The target is a DUF2187 domain-containing protein from Lactobacillaceae.

Target sequence: MAELHVGDVVTAKKFGPFEHDFGGELEKVYENSALVLIDDYNDGDSMTVSEMNRRAVVKNDDITVIKAAPVPEPDPEEETDEDDDKK

Starting antibody Fv, numbered sequentially along each chain: VH: QVQLVQSGAEVKKPGASVKVSCKASGYTSTSGSINWVRQAPRQGLEWMGMIYLNSGRTRYAQKFKDRVTMTRDTSTSTVYMELSSLRSEDTAVYYCARETFTPEGLRMDYWGQGTLVTVSS VL: DIVMTQTPLSLSVTPGQPASISCRSSESLVYSNGNTALYWYLHKPGQPPQLLIYLASNRFSGVPDRFSGSGSGTDFTLKISRVEAEDVGVYYCMQDFHRLLTFGGGTKVEIK

Co-folded model of the target and the binder:
């Protein structure tokens, strides 16, 4: 079983109200699931993403890591240090 | 066929800013990310940062974090990279490249033609 | 940051002969799913970089089969079985394992 780390970039299998698979970055890792901050999704899921505040808890088995975090314990609260949403 | 078309060459003075655009043509998918890579004369390739097309969330290389801003306009399929407080060492060709989430993994397979930015006094 | 070290810095090759370029990463590039986040690009003067090999060993569409990538972990090799004039340029390895991407220093390939 692959280890998941905060900061991993992943794809997640669709579930519940999602009609398509989606992608994002792990914000928290739990024993059997992880919280995905959603960055990449089909336009047909835009309402669902908005209603879930761009976050979904996904079972570990439904997560595929596509880019690993550079360190085992990244700082999940670093949103204030990133200028990624300069709107 | 997808193409990334960048804005034209720029000549700037030190201390100024430059904003380079990168427009996708022939396809309007909003999935994936746009990465910015530059090459200064006689230097190698240097990654500057990226922006997710759907969310607009960005990630910047530490070297550029305080000077770079990337934005997107999904209605025109265009991404912008703005670099401020320009110095002579920022003279380079700037490329945008699209990276796509796929089940087989990530790859940067589509690149813009490059934009020469010259910073001189 | 992951440091990518390429050797040699330059390579002068007789047409039709093989060439080999090495790339070493300061950390393993293997994802938890077994894929290796190592990429090879060719950068020709006046053109954007072009992708040759993705995930260490997969040839990108349209890339001739004389190009092959191998290796895993931290040591990687790009081989050109028979160098042709069109292969001239600077070859870069790149890692996309971390959220911060880095390139190797480049290997210039010339025909002699």
């Amino acid at each position: 079983m692959a280890e998941l780390h905060v900061g991993d970039v992943v794809t997640a299998k669709k579930f519940g109200p999602f009609e398509h698979d989606f992608g994002g970055e792990l914000e928290k890792v739990y024993e059997n699931s992880a919280l995905v901050l959603i960055d990449d999704y089909n336009d047909g899921d835009s309402m669902t993403v908005s209603e879930m505040n761009r976050r979904a808890v996904v079972k570990n088995d439904d997560i595929t890591v596509i880019k690993a975090a550079p360190v085992p314990e990244p700082d999940p609260e670093e949103e204030t240090d990133e200028d990624d949403d300069k709107k | 066929q997808v193409q990334l078309v960048q804005s034209g060459a720029e000549v700037k003075k030190p201390g100024a800013s430059v904003k380079v655009s990168c427009k996708a043509s022939g396809y309007t998918s909003t999935s994936g990310s746009i990465n910015w890579v530059r090459q200064a004369p006689r230097q190698g390739l240097e990654w500057m940062g990226m922006i997710y097309l759907n969310s607009g969330r960005t990630r910047y290389a530490q070297k550029f974090k305080d000077r770079v801003t990337m934005t997107r306009d999904t209605s025109t399929s265009t991404v912008y990279m703005e670099l401020s407080s320009l110095r002579s060492e920022d003279t380079a060709v700037y490329y945008c490249a699209r990276e796509t989430f796929t089940p087989e993994g990530l790859r940067m397979d589509y690149w813009g033609q490059g934009t020469l930015v010259t910073v001189s006094s | 940051d992951i440091v990518m070290t390429q050797t040699p810095l330059s390579l002068s090759v007789t047409p039709g002969q093989p060439a080999s370029i090495s790339c070493r990463s300061s950390e393993s590039l293997v994802y938890s799913n077994g894929n290796t986040a190592l990429y090879w690009y060719l950068h020709k003067p006046g053109q954007p970089p072009q992708l040759l090999i993705y995930l260490a060993s997969n040839r990108f569409s349209g890339v001739p089969d004389r190009f092959s990538g191998s290796g895993s972990g931290t040591d990687f090799t790009l081989k050109i079985s028979r160098v042709e004039a069109e292969d001239v340029g600077v070859y870069y390895c790149m890692q996309d394992f971390h959220r911060l991407l880095t390139f190797g220093g480049g290997t210039k390939v010339e025909i002699k």

Nothing here comes from an experiment: every structure and outcome is a computed prediction.

Heavy-chain F101, in CDR-H3, rests against target V9, T11, G23, D40 and I66. What does the larger ring of F101W do?

Prediction: The mutant comes out about level with the start, which remains the working design. The tryptophan packs against target I66 alone, so its broader ring may make up for the lost contacts.

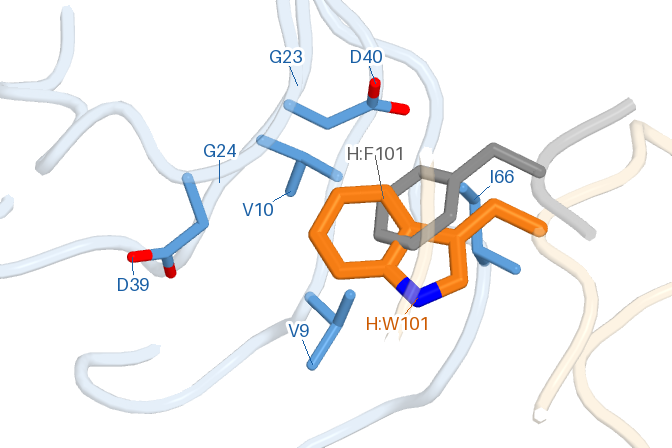
Heavy-chain F101W, with the old side chain gray, the new one orange, and target residues including V9, D40 and I66 blue. Only one of the repeated predictions is pictured each time, with dashes for its possible hydrogen bonds; a bond that most other predictions lack is treated as absent in the text.

What if F101N instead offers that partly hydrophobic target patch a small, polar heavy-chain residue?

Prediction: It falls far behind, and the antibody has no reliable placement on the target. Asparagine probably lacks the nonpolar surface that either aromatic ring supplies.

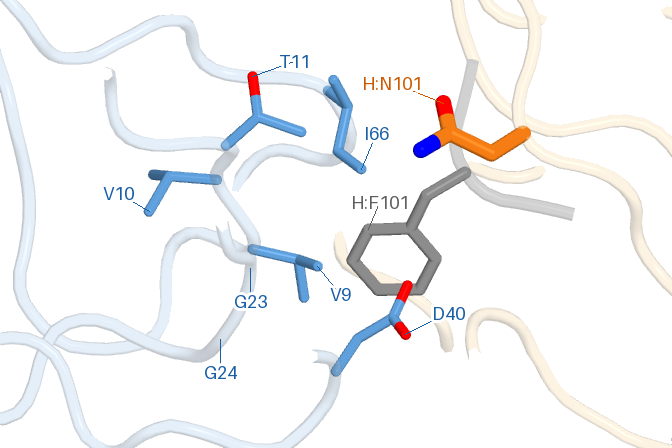
Heavy-chain F101N laid onto the earlier pose, near target V9, T11, D40 and I66.

Heavy-chain L106, also in CDR-H3, lies against target I66 and K67. How does L106E fare?

Prediction: This mutant trails by a wide margin, with no dependable binding pose. Although glutamate could in principle pair with the lysine, the site seems to need nonpolar contact with the isoleucine and the lysine's hydrocarbon stem.

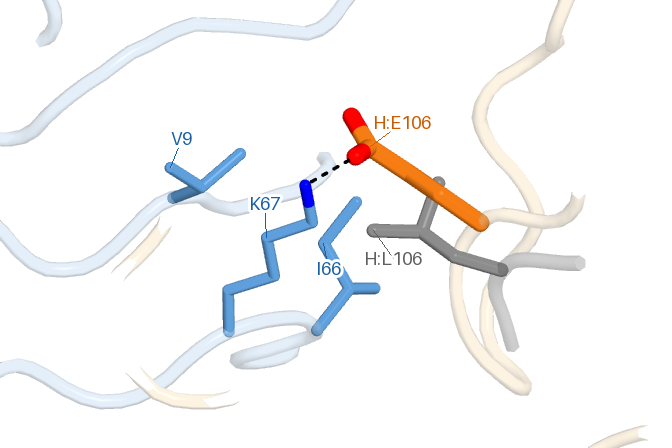
Heavy-chain L106E beside target V9, I66 and K67.

Heavy-chain G105 makes no consistent contact with the target. What is the effect of G105S?

Prediction: Serine puts the design far behind and leaves its pose uncertain. Contacts do not explain this; the loop may need a backbone shape that glycine adopts more easily.

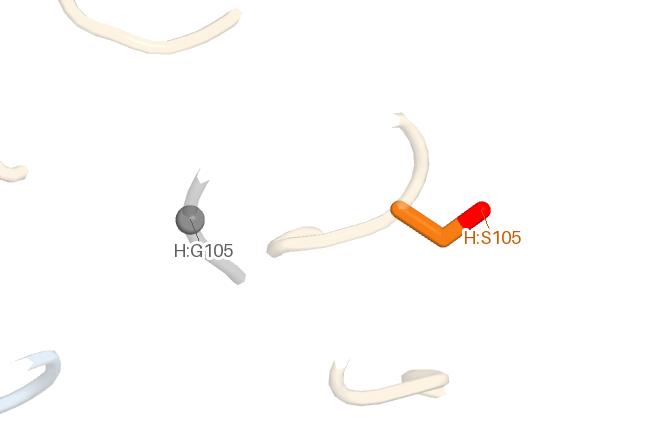
Heavy-chain G105S laid onto the earlier pose, with no target residue near enough to draw.

Heavy-chain R59, in CDR-H2, forms a salt bridge with target E25. What happens with R59H?

Prediction: The mutant comes out ahead and becomes the working design. Histidine packs against target E25 and hydrogen-bonds to it, and the pose shifts. Heavy-chain S31 engages target D40 and Y41, and heavy-chain G32 bonds backbone to backbone with target D39, while heavy-chain T30 and N54 lose hydrogen bonds. The gain may reflect this resettling as much as the histidine's own contacts.

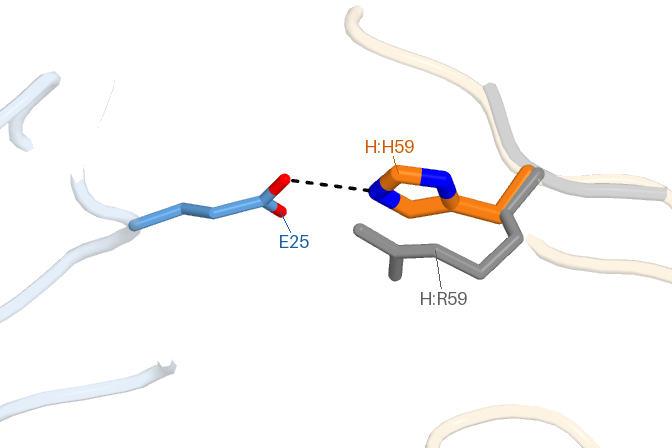
Heavy-chain R59H at target E25, with the old binder laid onto the new pose.

With heavy-chain H59 in place, heavy-chain F101 touches target V9, G23, G24, D40 and I66. How does F101W compare here?

Prediction: It comes out behind, so phenylalanine stays. Tryptophan keeps target V9, D40 and I66 but loses G23 and G24, and light-chain hydrogen bonds to the target backbone rearrange. The larger ring may fit this pose less comfortably.

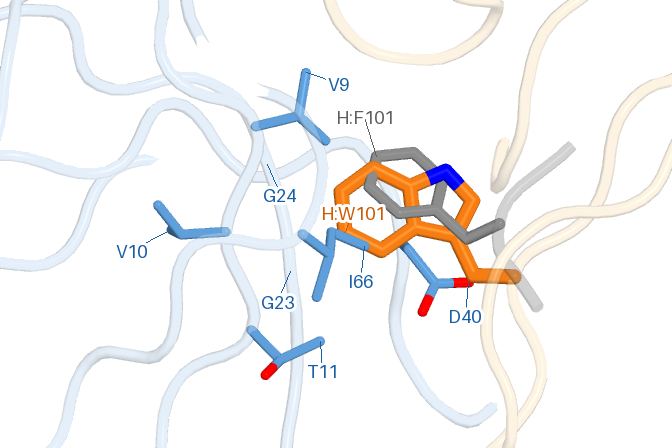
Heavy-chain F101W among target V9, G23, G24, D40 and I66.

Heavy-chain S31, in CDR-H1, sits against target D40 and hydrogen-bonds to both it and the backbone of target Y41. What does the added methyl of S31T do?

Prediction: The two designs are roughly even, and serine is retained. Threonine gives up those hydrogen bonds for packing against target D39, D40 and Y41, apparently a fair trade.

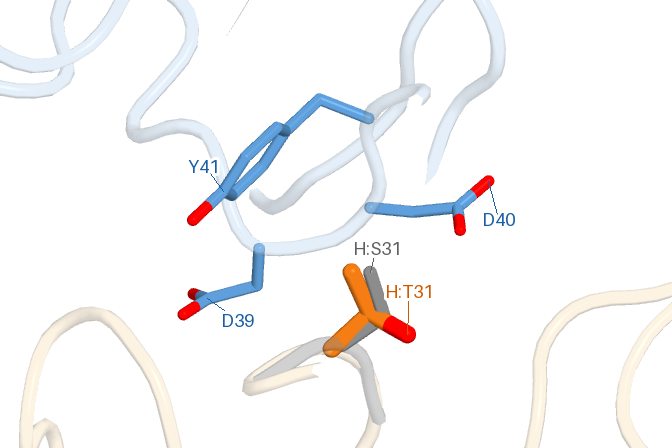
Heavy-chain S31T next to target D39, D40 and Y41.

Light-chain Y31, in CDR-L1, covers target I66, K67 and A68. Where does Y31L leave the design?

Prediction: It moves ahead, and the change is carried forward. Leucine still meets target I66 and K67, while light-chain N33 and F97 gain packing against target T64 and A68, respectively. Light-chain D96 and H98 lose some packing, but the smaller hydrophobic residue may let the loops sit better overall.

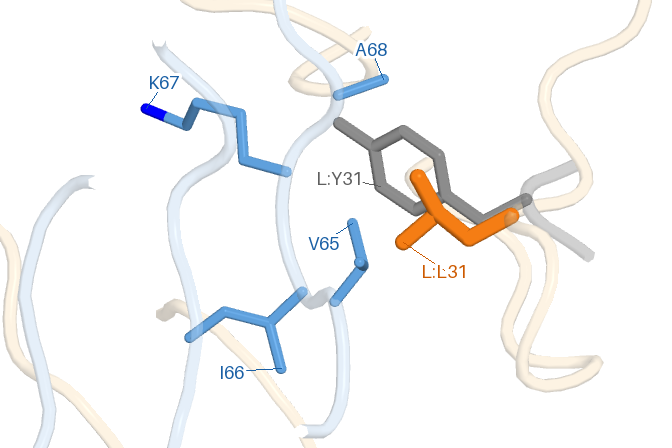
Light-chain Y31L along target V65, I66, K67 and A68.

Heavy-chain H59 hydrogen-bonds to target E25 in this working design. What follows from restoring arginine with H59R?

Prediction: The result is about a tie, so histidine stays. The salt bridge returns and the pose shifts, with heavy-chain N54 gaining contact with target Y41 as heavy-chain S31 loses its bond there. Either residue can partner target E25, and histidine's earlier advantage seems to depend on its surroundings.

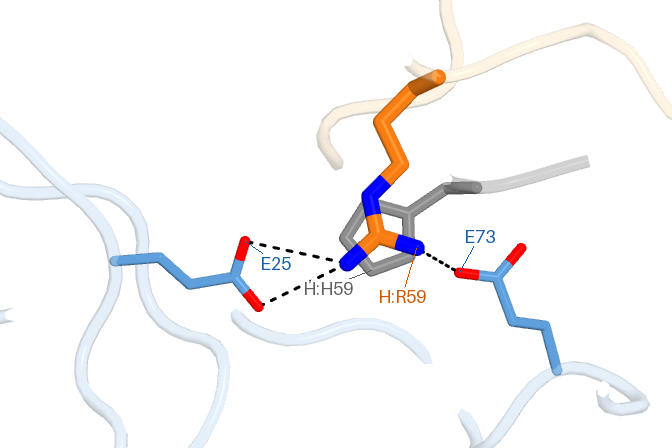
Heavy-chain H59R with target E25 and E73.

Heavy-chain Y52, in CDR-H2, hydrogen-bonds to target E25 and leans on target D39. How does Y52G perform?

Prediction: Glycine lands far behind. It only grazes target D39 and makes no bond to target E25. New contacts from heavy-chain N54 apparently cannot replace the tyrosine side chain.

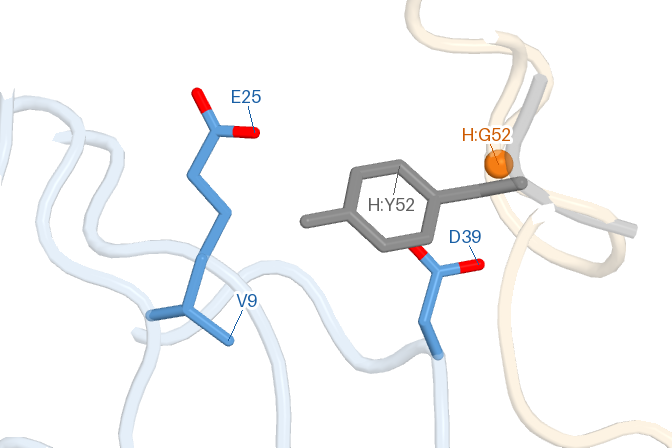
Heavy-chain Y52G near target V9, E25 and D39.

Heavy-chain E99, in CDR-H3, forms a salt bridge with target K67. What comes of E99D, which keeps the charge on a shorter side chain?

Prediction: The mutant drops behind. Aspartate scarcely reaches target K67, and contacts around heavy-chain S31 rearrange. The salt bridge probably needs glutamate's extra methylene.

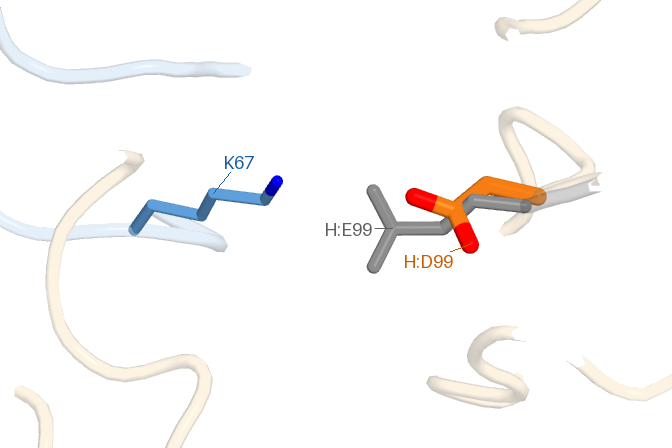
Heavy-chain E99D at target K67, with the old binder laid onto the new pose.

Light-chain R99, in CDR-L3, hydrogen-bonds to the backbone of target G7 and touches target P70. How does R99Y compare?

Prediction: Neither design clearly leads, and arginine remains. Tyrosine packs against target V9, K67 and P70 and hydrogen-bonds to target E25. Losses elsewhere, including light-chain L31's contact with target K67, may cancel these gains.

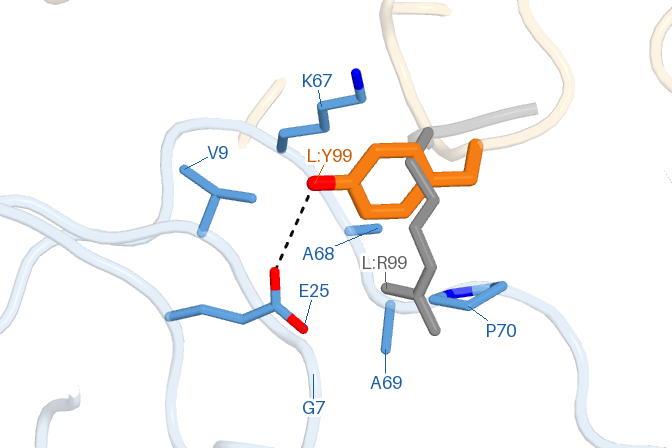
Light-chain R99Y among target G7, V9, E25, K67 and P70.

Heavy-chain F101 still contacts target V9, G23, G24, D40 and I66. What does F101W do alongside both heavy-chain H59 and light-chain L31?

Prediction: Here it comes out ahead and joins the working design. Tryptophan lies against target T11 and I66 and hydrogen-bonds to target D40, which a phenylalanine side chain cannot do. Heavy-chain T30, G32 and N54 gain hydrogen bonds as heavy-chain S31 loses its own. Only light-chain Y31L separates this mutant from the F101W mutant that fell behind, suggesting that the leucine lets the ring settle differently.

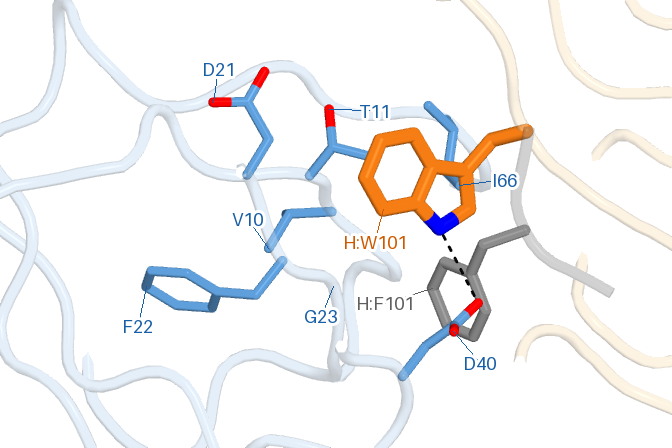
Heavy-chain F101W surrounded by target T11, F22, G23, D40 and I66.

Heavy-chain Y52 now packs against target E25 and D39 and hydrogen-bonds to the former. What happens when Y52F removes its hydroxyl?

Prediction: The design falls a long way behind. Phenylalanine keeps contact with target D39 but loses target E25. Together with the glycine mutant, this points to the hydroxyl's hydrogen bond as a major contribution that a ring alone cannot replace.

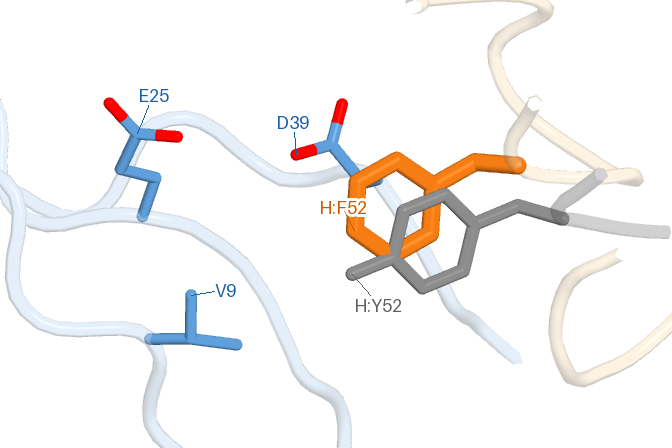
Heavy-chain Y52F beside target V9, E25 and D39.

Light-chain H98, in CDR-L3, rests on target A68 and P70 and hydrogen-bonds to the alanine's backbone. How does H98V fare?

Prediction: It runs about level and is not adopted. Valine keeps only the contact with target P70, while heavy-chain hydrogen bonds reshuffle. The histidine's bond appears dispensable.

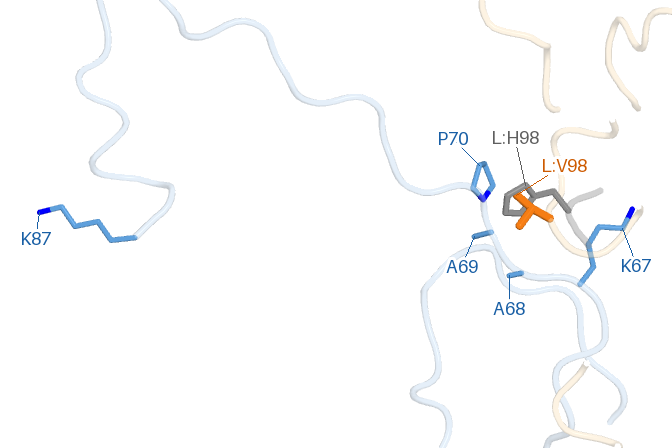
Light-chain H98V near target K67, A68, A69 and P70.

What if H98A leaves only a methyl where that light-chain histidine meets target A68 and P70?

Prediction: Again there is little to separate the designs, and histidine stays. Alanine just brushes target K67 and A68, suggesting that this side chain matters little. Heavy-chain Y52 and H59 also lose their hydrogen bonds to target E25. The contacts do not explain why that is tolerated here when heavy-chain Y52F is so costly.

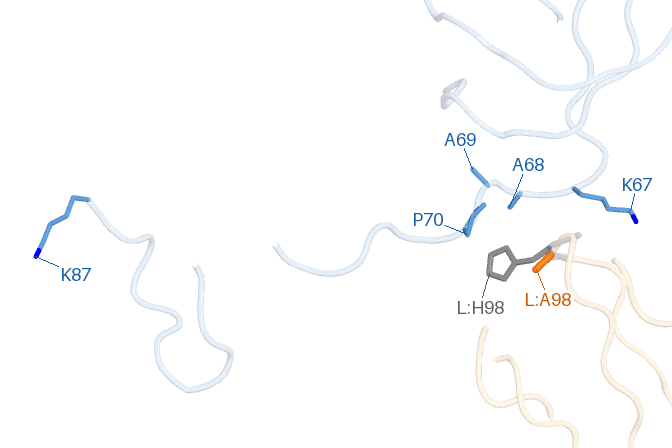
Light-chain H98A near target K67, A68, A69 and P70.

The best design overall carries heavy-chain R59H/F101W and light-chain Y31L. It comes out far ahead of the start in the prediction, with a confidently modelled interface.

Its sequence: VH: QVQLVQSGAEVKKPGASVKVSCKASGYTSTSGSINWVRQAPRQGLEWMGMIYLNSGRTHYAQKFKDRVTMTRDTSTSTVYMELSSLRSEDTAVYYCARETWTPEGLRMDYWGQGTLVTVSS VL: DIVMTQTPLSLSVTPGQPASISCRSSESLVLSNGNTALYWYLHKPGQPPQLLIYLASNRFSGVPDRFSGSGSGTDFTLKISRVEAEDVGVYYCMQDFHRLLTFGGGTKVEIK

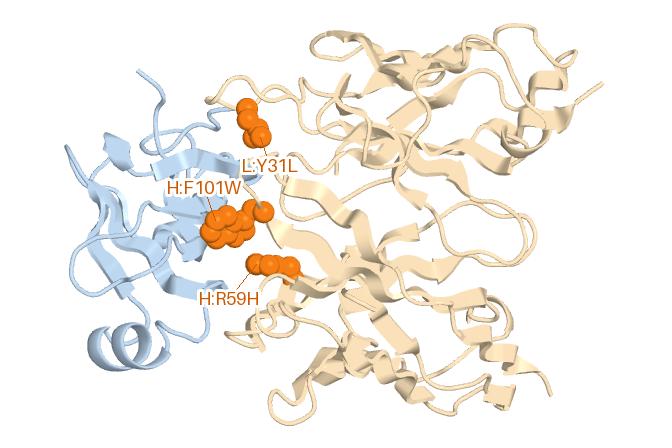
The whole final complex, with the target pale blue, the binder pale orange, and heavy-chain R59H/F101W and light-chain Y31L as orange spheres.

Against this target, the predictions favor hydrogen-bond donors and positive charge facing the acidic target residues E25 and D39. Heavy-chain Y52, with its hydroxyl, appears central, supported by heavy-chain S55, R57 and H59, although arginine can match that histidine in some settings. Target K67 is met by acidic partners, light-chain D96 and a full-length glutamate at heavy-chain 99.

Around target I66, they favor hydrophobic cover: leucine at heavy-chain 106 and light-chain 31, and an aromatic ring at heavy-chain 101. Tryptophan leads there only in the design where it also bonds to target D40, so it is best judged together with the other changes. Heavy-chain 31 and light-chain 98 and 99 tolerate the replacements tried. On the heavy chain, the predictions argue against a small polar residue at 101, a negative charge at 106, a shorter acid at 99, loss of the hydroxyl at 52, and serine in place of G105, even though that glycine has no steady contact with the target.